# Reshaping a nanobody interface against a bacterial antitoxin

Target, an antitoxin from Bacteria candidate phyla: MVNHIAITKARINLGSIVKRAHLNGEYFILEKYGIPIAGIMNGNEMEDYLGINKKRVKQKYKKLSSRDKAY

Starting nanobody (VHH): QVQLQESGGGLVQAGSSLRLACAATGSGFRFIIMGWYRQAPGKQRGMVAIIFRKGVISYADSVKGRFTISRDNAKNTVYLQMNSLKPEDTATYYCHAFAADLDSELGPISGYWGQGTQVTVSS

The predicted pose of the binder on its target:
């Protein structure tokens, strides 16, 4: 489900929005005067969209896992 | 370096159809969300339809059932099929994309706009 919401309403409701994005997989497009400024989505899904950033994150964790592992 | 090029606008009579296309170019970019916004004189720009790379779609209530958005990920092109056009659909239609620079260390996602294409629907 994609929700279009004004930035001011998103600020007031941020805790609920984050829960809905995380747990229900909802998408939020934050708007100012009808202009899409930012979005909120599930963090794991964002990493999937960014593909290349996953490779860089994996490289960082490979470097860390030569001593200790944090994820 | 991202460029969005729109086509397909024009002047048509009410009840007619138009198909808009927007081709996105940008080496090293992934186009995550593409879509269409429109602005009539004296009004704010507003969402018409958006489509995510993985196929999630959202429509404005005013166009549901009449407009269909689709995308071709191989061509980085988004389409808007506009059926049963009404005079109220008269506006400049802008292509918009949220795109990630895959070569950037942080991979920032930014919004990009086309120049707009005019759709005019006469009664």

The site has two parts. Target strands present V2, H4, Y27, I29 and I35 to I37, mostly to the nanobody's framework and CDR2. A target helix presents M46, D48, Y49 and L50 to the CDR loops. Numbering is sequential along each chain, without an antibody scheme.

Every structure here is computed, and every binding outcome is inferred from those models, never measured. Each candidate is built on the best design so far, the template, and compared with it. Replacements always belong to the nanobody, and target residues are labelled as such.

## The target helix around Y49

The first candidate is K54E/A100V/L102Q. In CDR2, K54 forms a salt bridge with target D48 and rests on target Y49, while A100 and L102 of CDR3 graze target L50. In this variant, binding is predicted to be weaker than in the template. No reliable pose emerges. Placing glutamate beside an aspartate plausibly turns attraction into repulsion, though the other replacements may contribute.

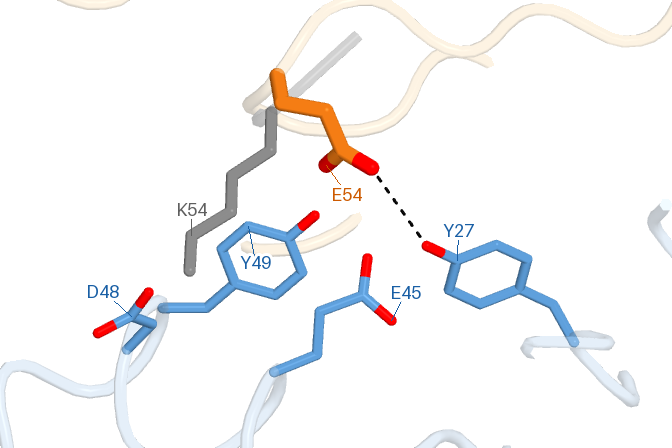
K54E near target D48 and Y49, with the old side chain gray, the new one orange and target residues blue. Only one of the repeated predictions is pictured each time, with dashes for its possible hydrogen bonds; only those that persist from model to model count as bonds in the text.

R53L changes a CDR2 arginine that lies against target Y49. The predicted consequence for complex formation is a gain, and this becomes the template. Leucine keeps the contact, and nanobody R30 adds a hydrogen bond to the backbone of target L50. A compact hydrocarbon probably covers the tyrosine ring without the cost of confining a flexible, charged chain.

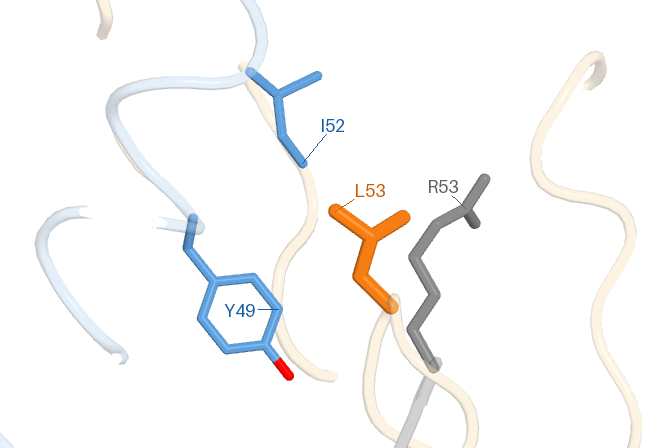
R53L near target Y49 and I52.

## The target strands and nearby contacts

S58D replaces a CDR2 serine that touches target V2 and hydrogen-bonds to target H4. After S58D, predicted affinity is much lower. The complex cannot be placed with confidence, suggesting that a larger, charged group fits this spot poorly.

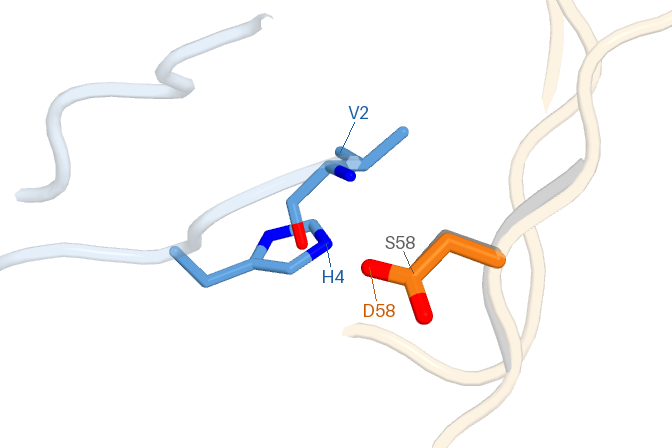
S58D, overlaid on the template's pose, near target V2 and H4.

F98W/L102M alters CDR3, where F98 now rests on target P36 and L102 skims target L50. The modelled bond with the target is stronger, so both replacements carry forward. The pose shifts: W98 spans target P36, I37 and A38, M102 settles against target L50, and framework Q44 reaches target G34. Nanobody R30 loses its extra hydrogen bond. Broader nonpolar coverage probably explains the gain, but neither replacement can take sole credit.

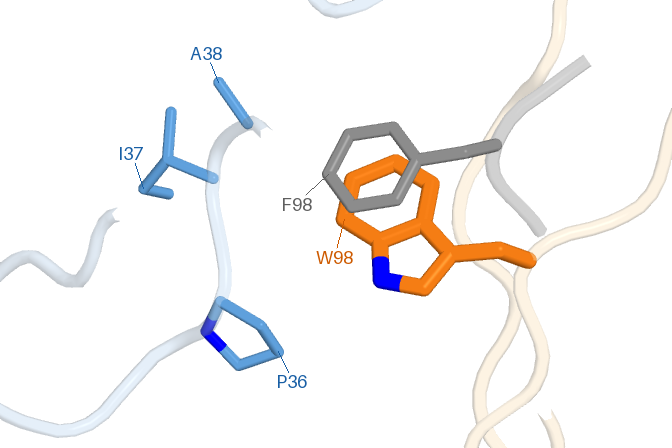
F98W near target P36, I37 and A38.

## The loops around target Y27 and Y49

L53R restores arginine where leucine meets target Y49. The computed effect on complex formation is a large loss. Arginine still touches the tyrosine, but the pose moves. The contacts alone do not explain the drop, which nevertheless agrees with the earlier preference for leucine.

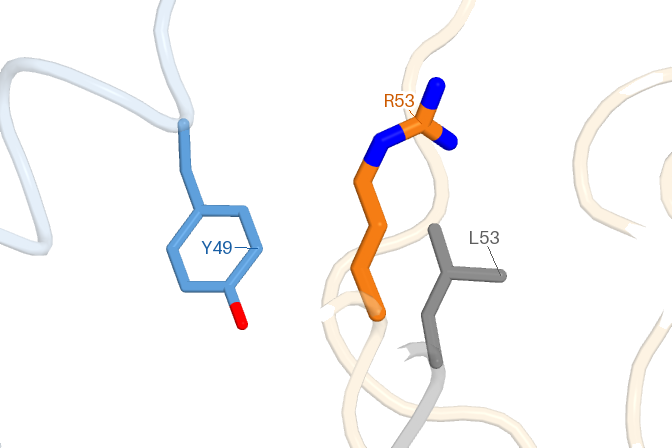
L53R beside target Y49.

Next is R30K/F52L/S58G. R30 of CDR1 hydrogen-bonds to the backbone of target Y49, F52 of CDR2 covers target V2 and Y27, and S58 meets target V2 and H4. Predicted affinity falls steeply, and no dependable pose remains. The candidate gives up a guanidinium group, an aromatic ring and a hydroxyl, any of which might matter.

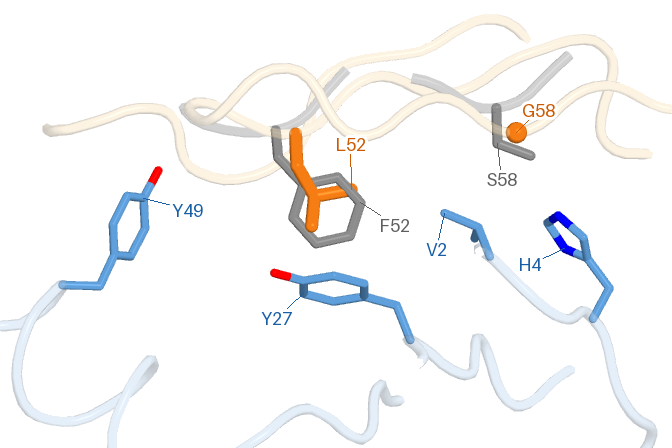
F52L and S58G near target V2, H4, Y27 and Y49.

F52D/E105W replaces the ring over target V2 and Y27, along with a CDR3 glutamate that brushes target R56. Binding is predicted to be far weaker than in the template. The model finds no convincing arrangement. Aspartate against a largely nonpolar patch is the likelier cause, although E105W is not tested separately.

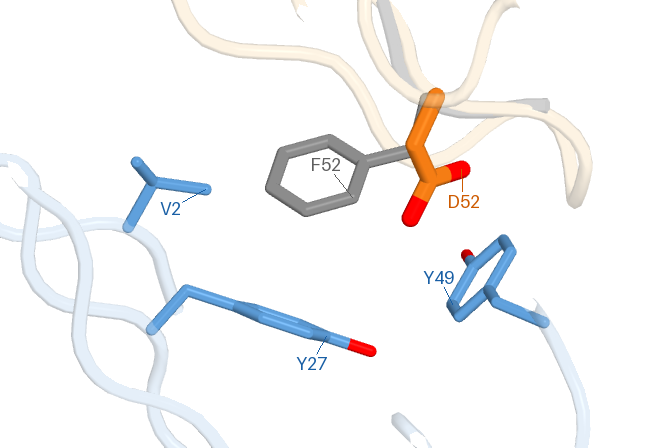
F52D, overlaid on the template's pose, near target V2, Y27 and Y49.

L53F exchanges the leucine against target Y49 for an aromatic residue. The predicted result is a large loss, with the pose left uncertain. Hydrophobicity alone seems insufficient here: a flat, rigid ring may not fit where branched leucine does.

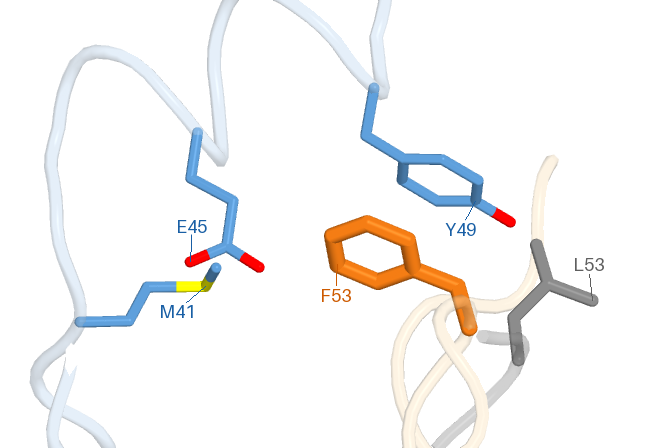
L53F near target M41, E45 and Y49.

In I33Y/L53P/L106F, I33 of CDR1 starts out just reaching target I29, L53 leans on target Y49, and L106 of CDR3 has no lasting target contact. Afterward, modelled affinity is much lower and the docking unreliable. Proline could distort CDR2 while removing leucine's contact, but the three effects cannot be separated.

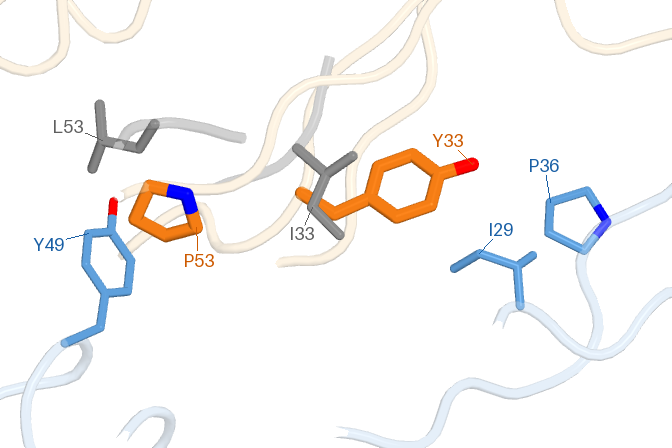
L53P and I33Y near target I29, P36 and Y49.

## Contacts along the helix and strands

R30I/I109Q changes the arginine bonded to the backbone of target Y49 and a CDR3 isoleucine nestled against target M46 and L50. The bond with the target is predicted to be much weaker, without a trustworthy pose. Both replacements look mismatched: isoleucine's side chain cannot donate a hydrogen bond, and glutamine brings polarity to a greasy surface.

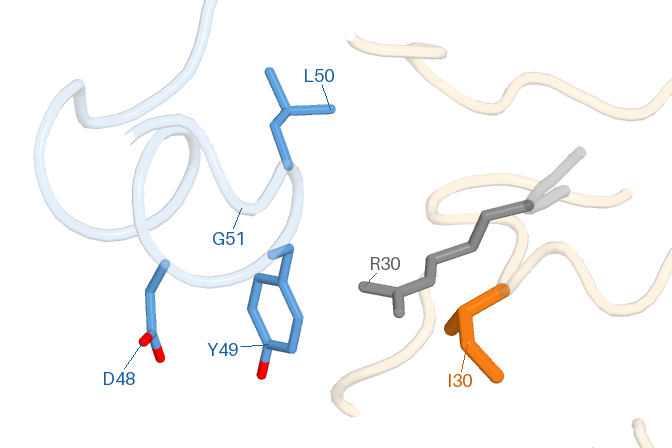
R30I near target D48, Y49, L50 and G51.

S58H/H96M/A100R involves the serine at target V2 and H4, a CDR3 histidine resting on target P36, and the alanine grazing target L50. The computed consequence is a large loss. No pose is well supported. Crowding at position 58 is one possibility, though arginine also adds considerable bulk near the helix.

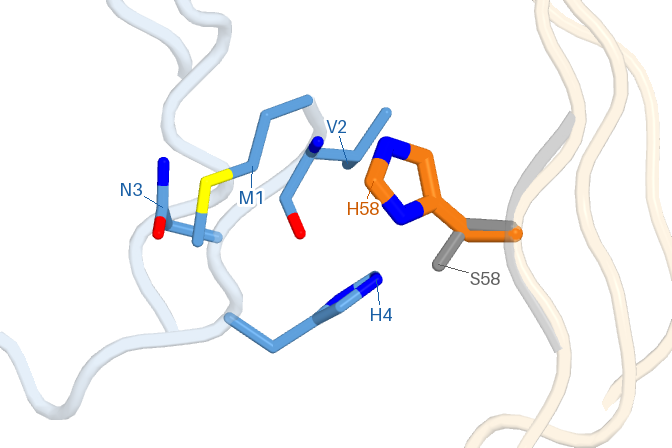
S58H, overlaid on the template's pose, near target V2 and H4.

W98L shrinks the side chain that spans target P36, I37 and A38. After W98L, predicted affinity is far lower, and the complex is poorly defined. Leucine probably cannot cover this stretch of strand as a broad ring does. This single replacement shows that position 98 matters in the current template.

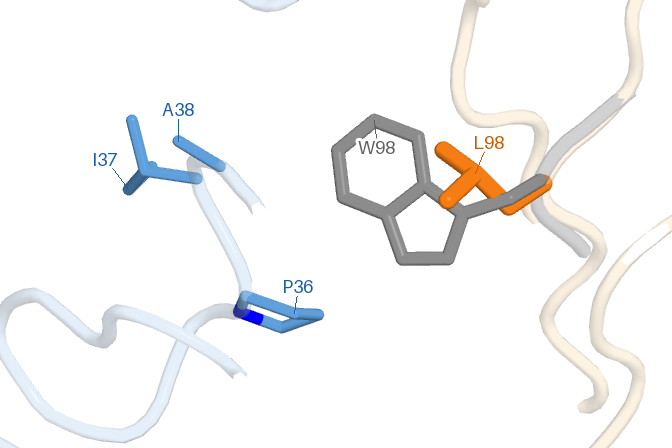
W98L, overlaid on the template's pose, near target P36, I37 and A38.

In K54R/M102F/G107D, K54 by now contacts only target Y49, M102 lies against target L50, and G107 of CDR3 has no persistent partner. Predicted binding is far weaker than in the template. Without a credible pose, the cause stays open, and keeping the positive charge at position 54 does not protect the combination.

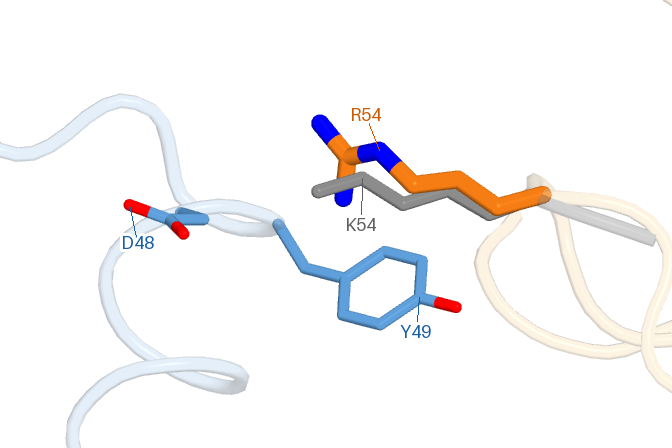
K54R, overlaid on the template's pose, near target D48 and Y49.

S58T/L106W/I109W replaces the serine at target V2 and H4, the largely unengaged L106, and the isoleucine against target M46 and L50. The modelled effect is a large loss, with no settled pose. Tryptophan at position 109 could crowd the helix, but all three residues grow at once.

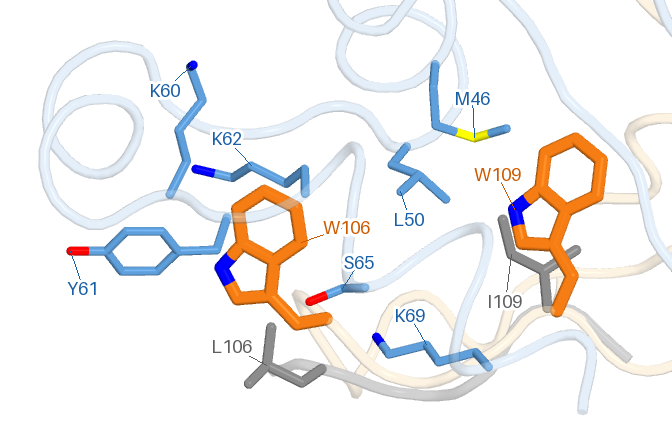
I109W and L106W, overlaid on the template's pose, with target residues including M46, L50 and Y61.

## CDR2 beside target V2, H4 and Y27

S58T alone adds a methyl group to the serine that meets target V2 and H4. Predicted affinity is much lower, and again no reliable pose appears. Threonine retains a hydroxyl, so the likely problem is room or orientation. This replacement could account for the previous result by itself, leaving those tryptophans unjudged.

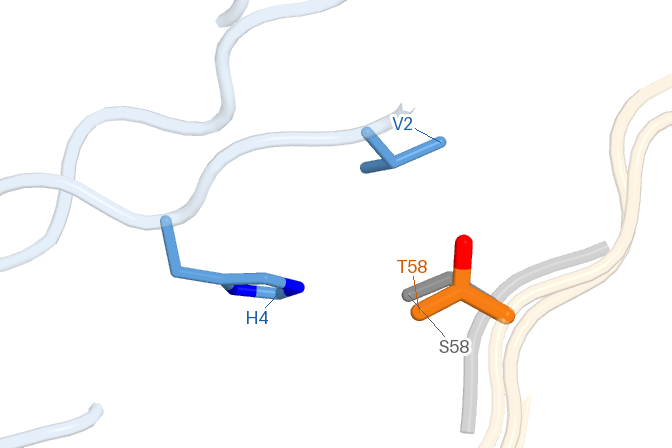
S58T near target V2 and H4.

V56I lengthens a CDR2 valine that touches target Y27. Binding is predicted to be about as strong as in the template, which keeps its valine. Isoleucine holds the same contact in a shifted pose, so the extra carbon seems tolerated but unproductive.

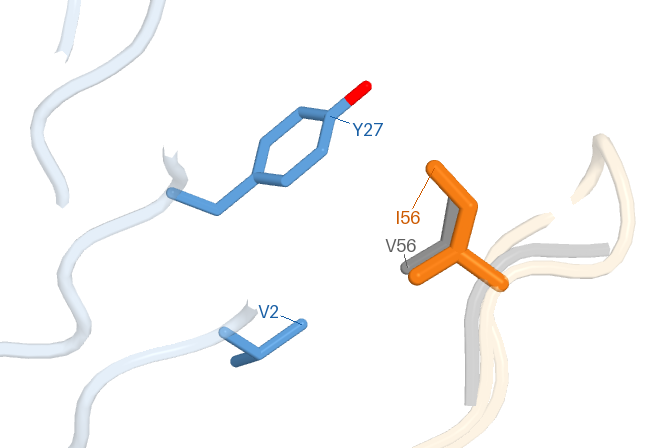
V56I near target V2 and Y27.

## CDR3 and the end of the helix

E105D/L106F/G107R rewrites three neighbours: E105 lightly contacts target R56, while L106 and G107 have no steady partners. The predicted consequence is a gain, and all three enter the template. In a shifted pose, R107 lies along target L50 and hydrogen-bonds to the backbone of target L50 and G51. D105 and F106 make no lasting target contact. Arginine suits the free carbonyls typical of a helix end and is the likeliest contributor, although its neighbours may help shape the loop.

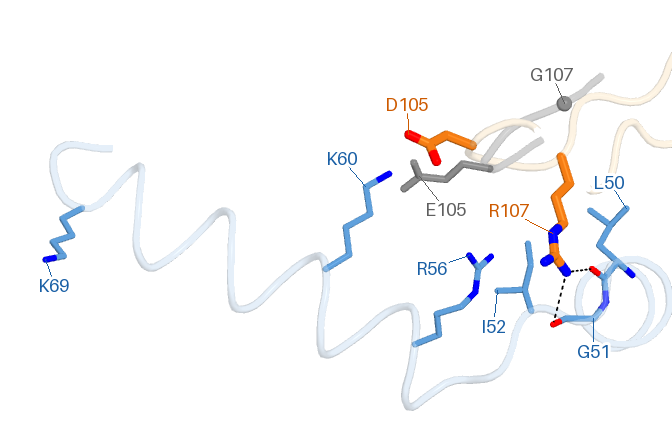
G107R and E105D with target residues including L50, G51 and R56.

I32L/R107L changes that arginine, with its bonds to target L50 and G51, and a CDR1 isoleucine resting on target Y49. After these replacements, modelled affinity is much lower. L32 touches target M46, Y49 and L50, and L107 touches target L50 and I52. However, position 107 loses its hydrogen bonds, and nanobody I50 loses contact with target H4. The added nonpolar contact apparently cannot compensate, though I32L may share the blame.

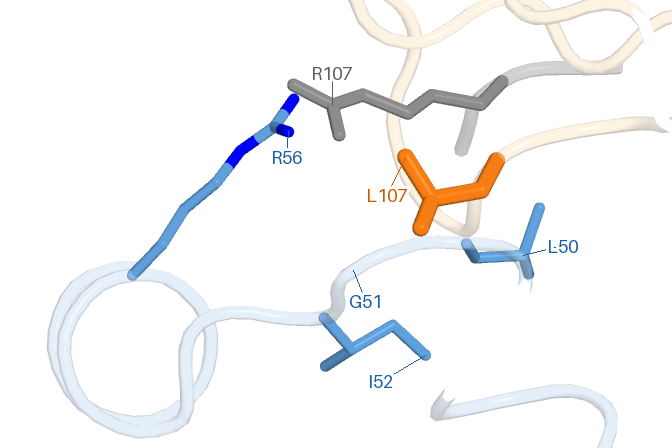
R107L near target L50, G51, I52 and R56.

## Position 58 and target H4

S58W puts tryptophan in place of the serine touching target V2 and bonded to target H4. The bond with the target is predicted to be far weaker, and no convincing pose forms. Like aspartate and threonine, it probably disrupts a snug fit around the serine hydroxyl.

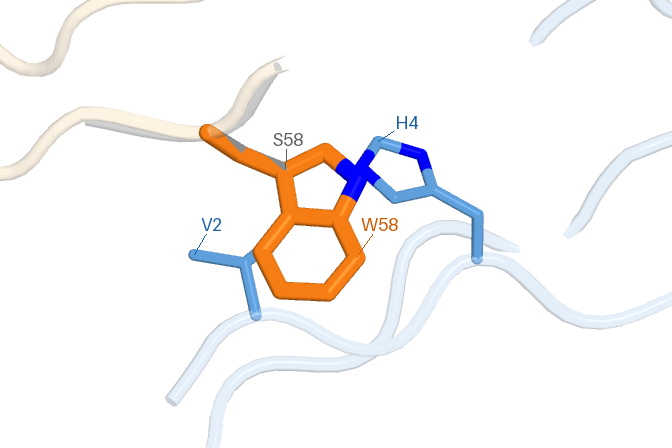
S58W, overlaid on the template's pose, near target V2 and H4.

## The resulting interface

The best design carries R53L/F98W/L102M/E105D/L106F/G107R. It is predicted to bind far better than the starting nanobody, with a confidently modelled interface.

Final sequence: QVQLQESGGGLVQAGSSLRLACAATGSGFRFIIMGWYRQAPGKQRGMVAIIFLKGVISYADSVKGRFTISRDNAKNTVYLQMNSLKPEDTATYYCHAWAADMDSDFRPISGYWGQGTQVTVSS

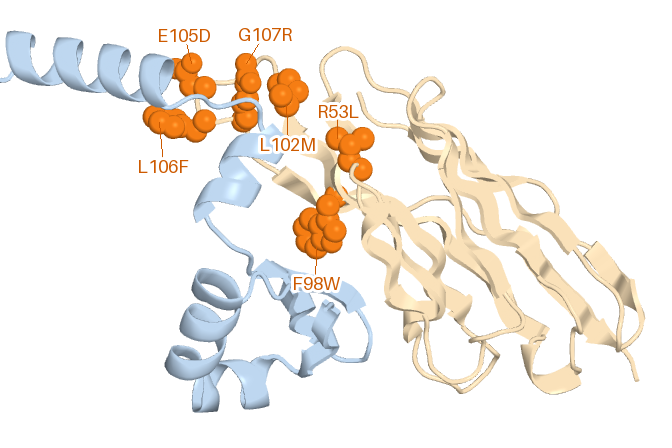
The final complex, with the target pale blue, the nanobody pale orange and side chains that differ from the start shown as orange spheres.

Along the target strands, the predictions favor serine at nanobody position 58 for target V2 and H4, and broad tryptophan at 98 over target P36 to A38. Valine or isoleucine serves at 56. Keeping F52 over target V2 and Y27 also looks preferable, though it changes only in combinations. Framework Y37, Q44, R45, M47 and W113 support this face but are untested.

Along the helix, the predictions favor leucine at nanobody position 53 against target Y49. Less directly, they support nonpolar M102 and I109 around target L50, and arginines at 30 and 107 that hydrogen-bond to the target backbone.

The models argue against enlarging S58, putting arginine or phenylalanine at 53, and swapping W98 for leucine. More tentatively, they disfavor acidic residues at 52 and 54, and trading the arginines' hydrogen bonds for extra hydrophobic contact.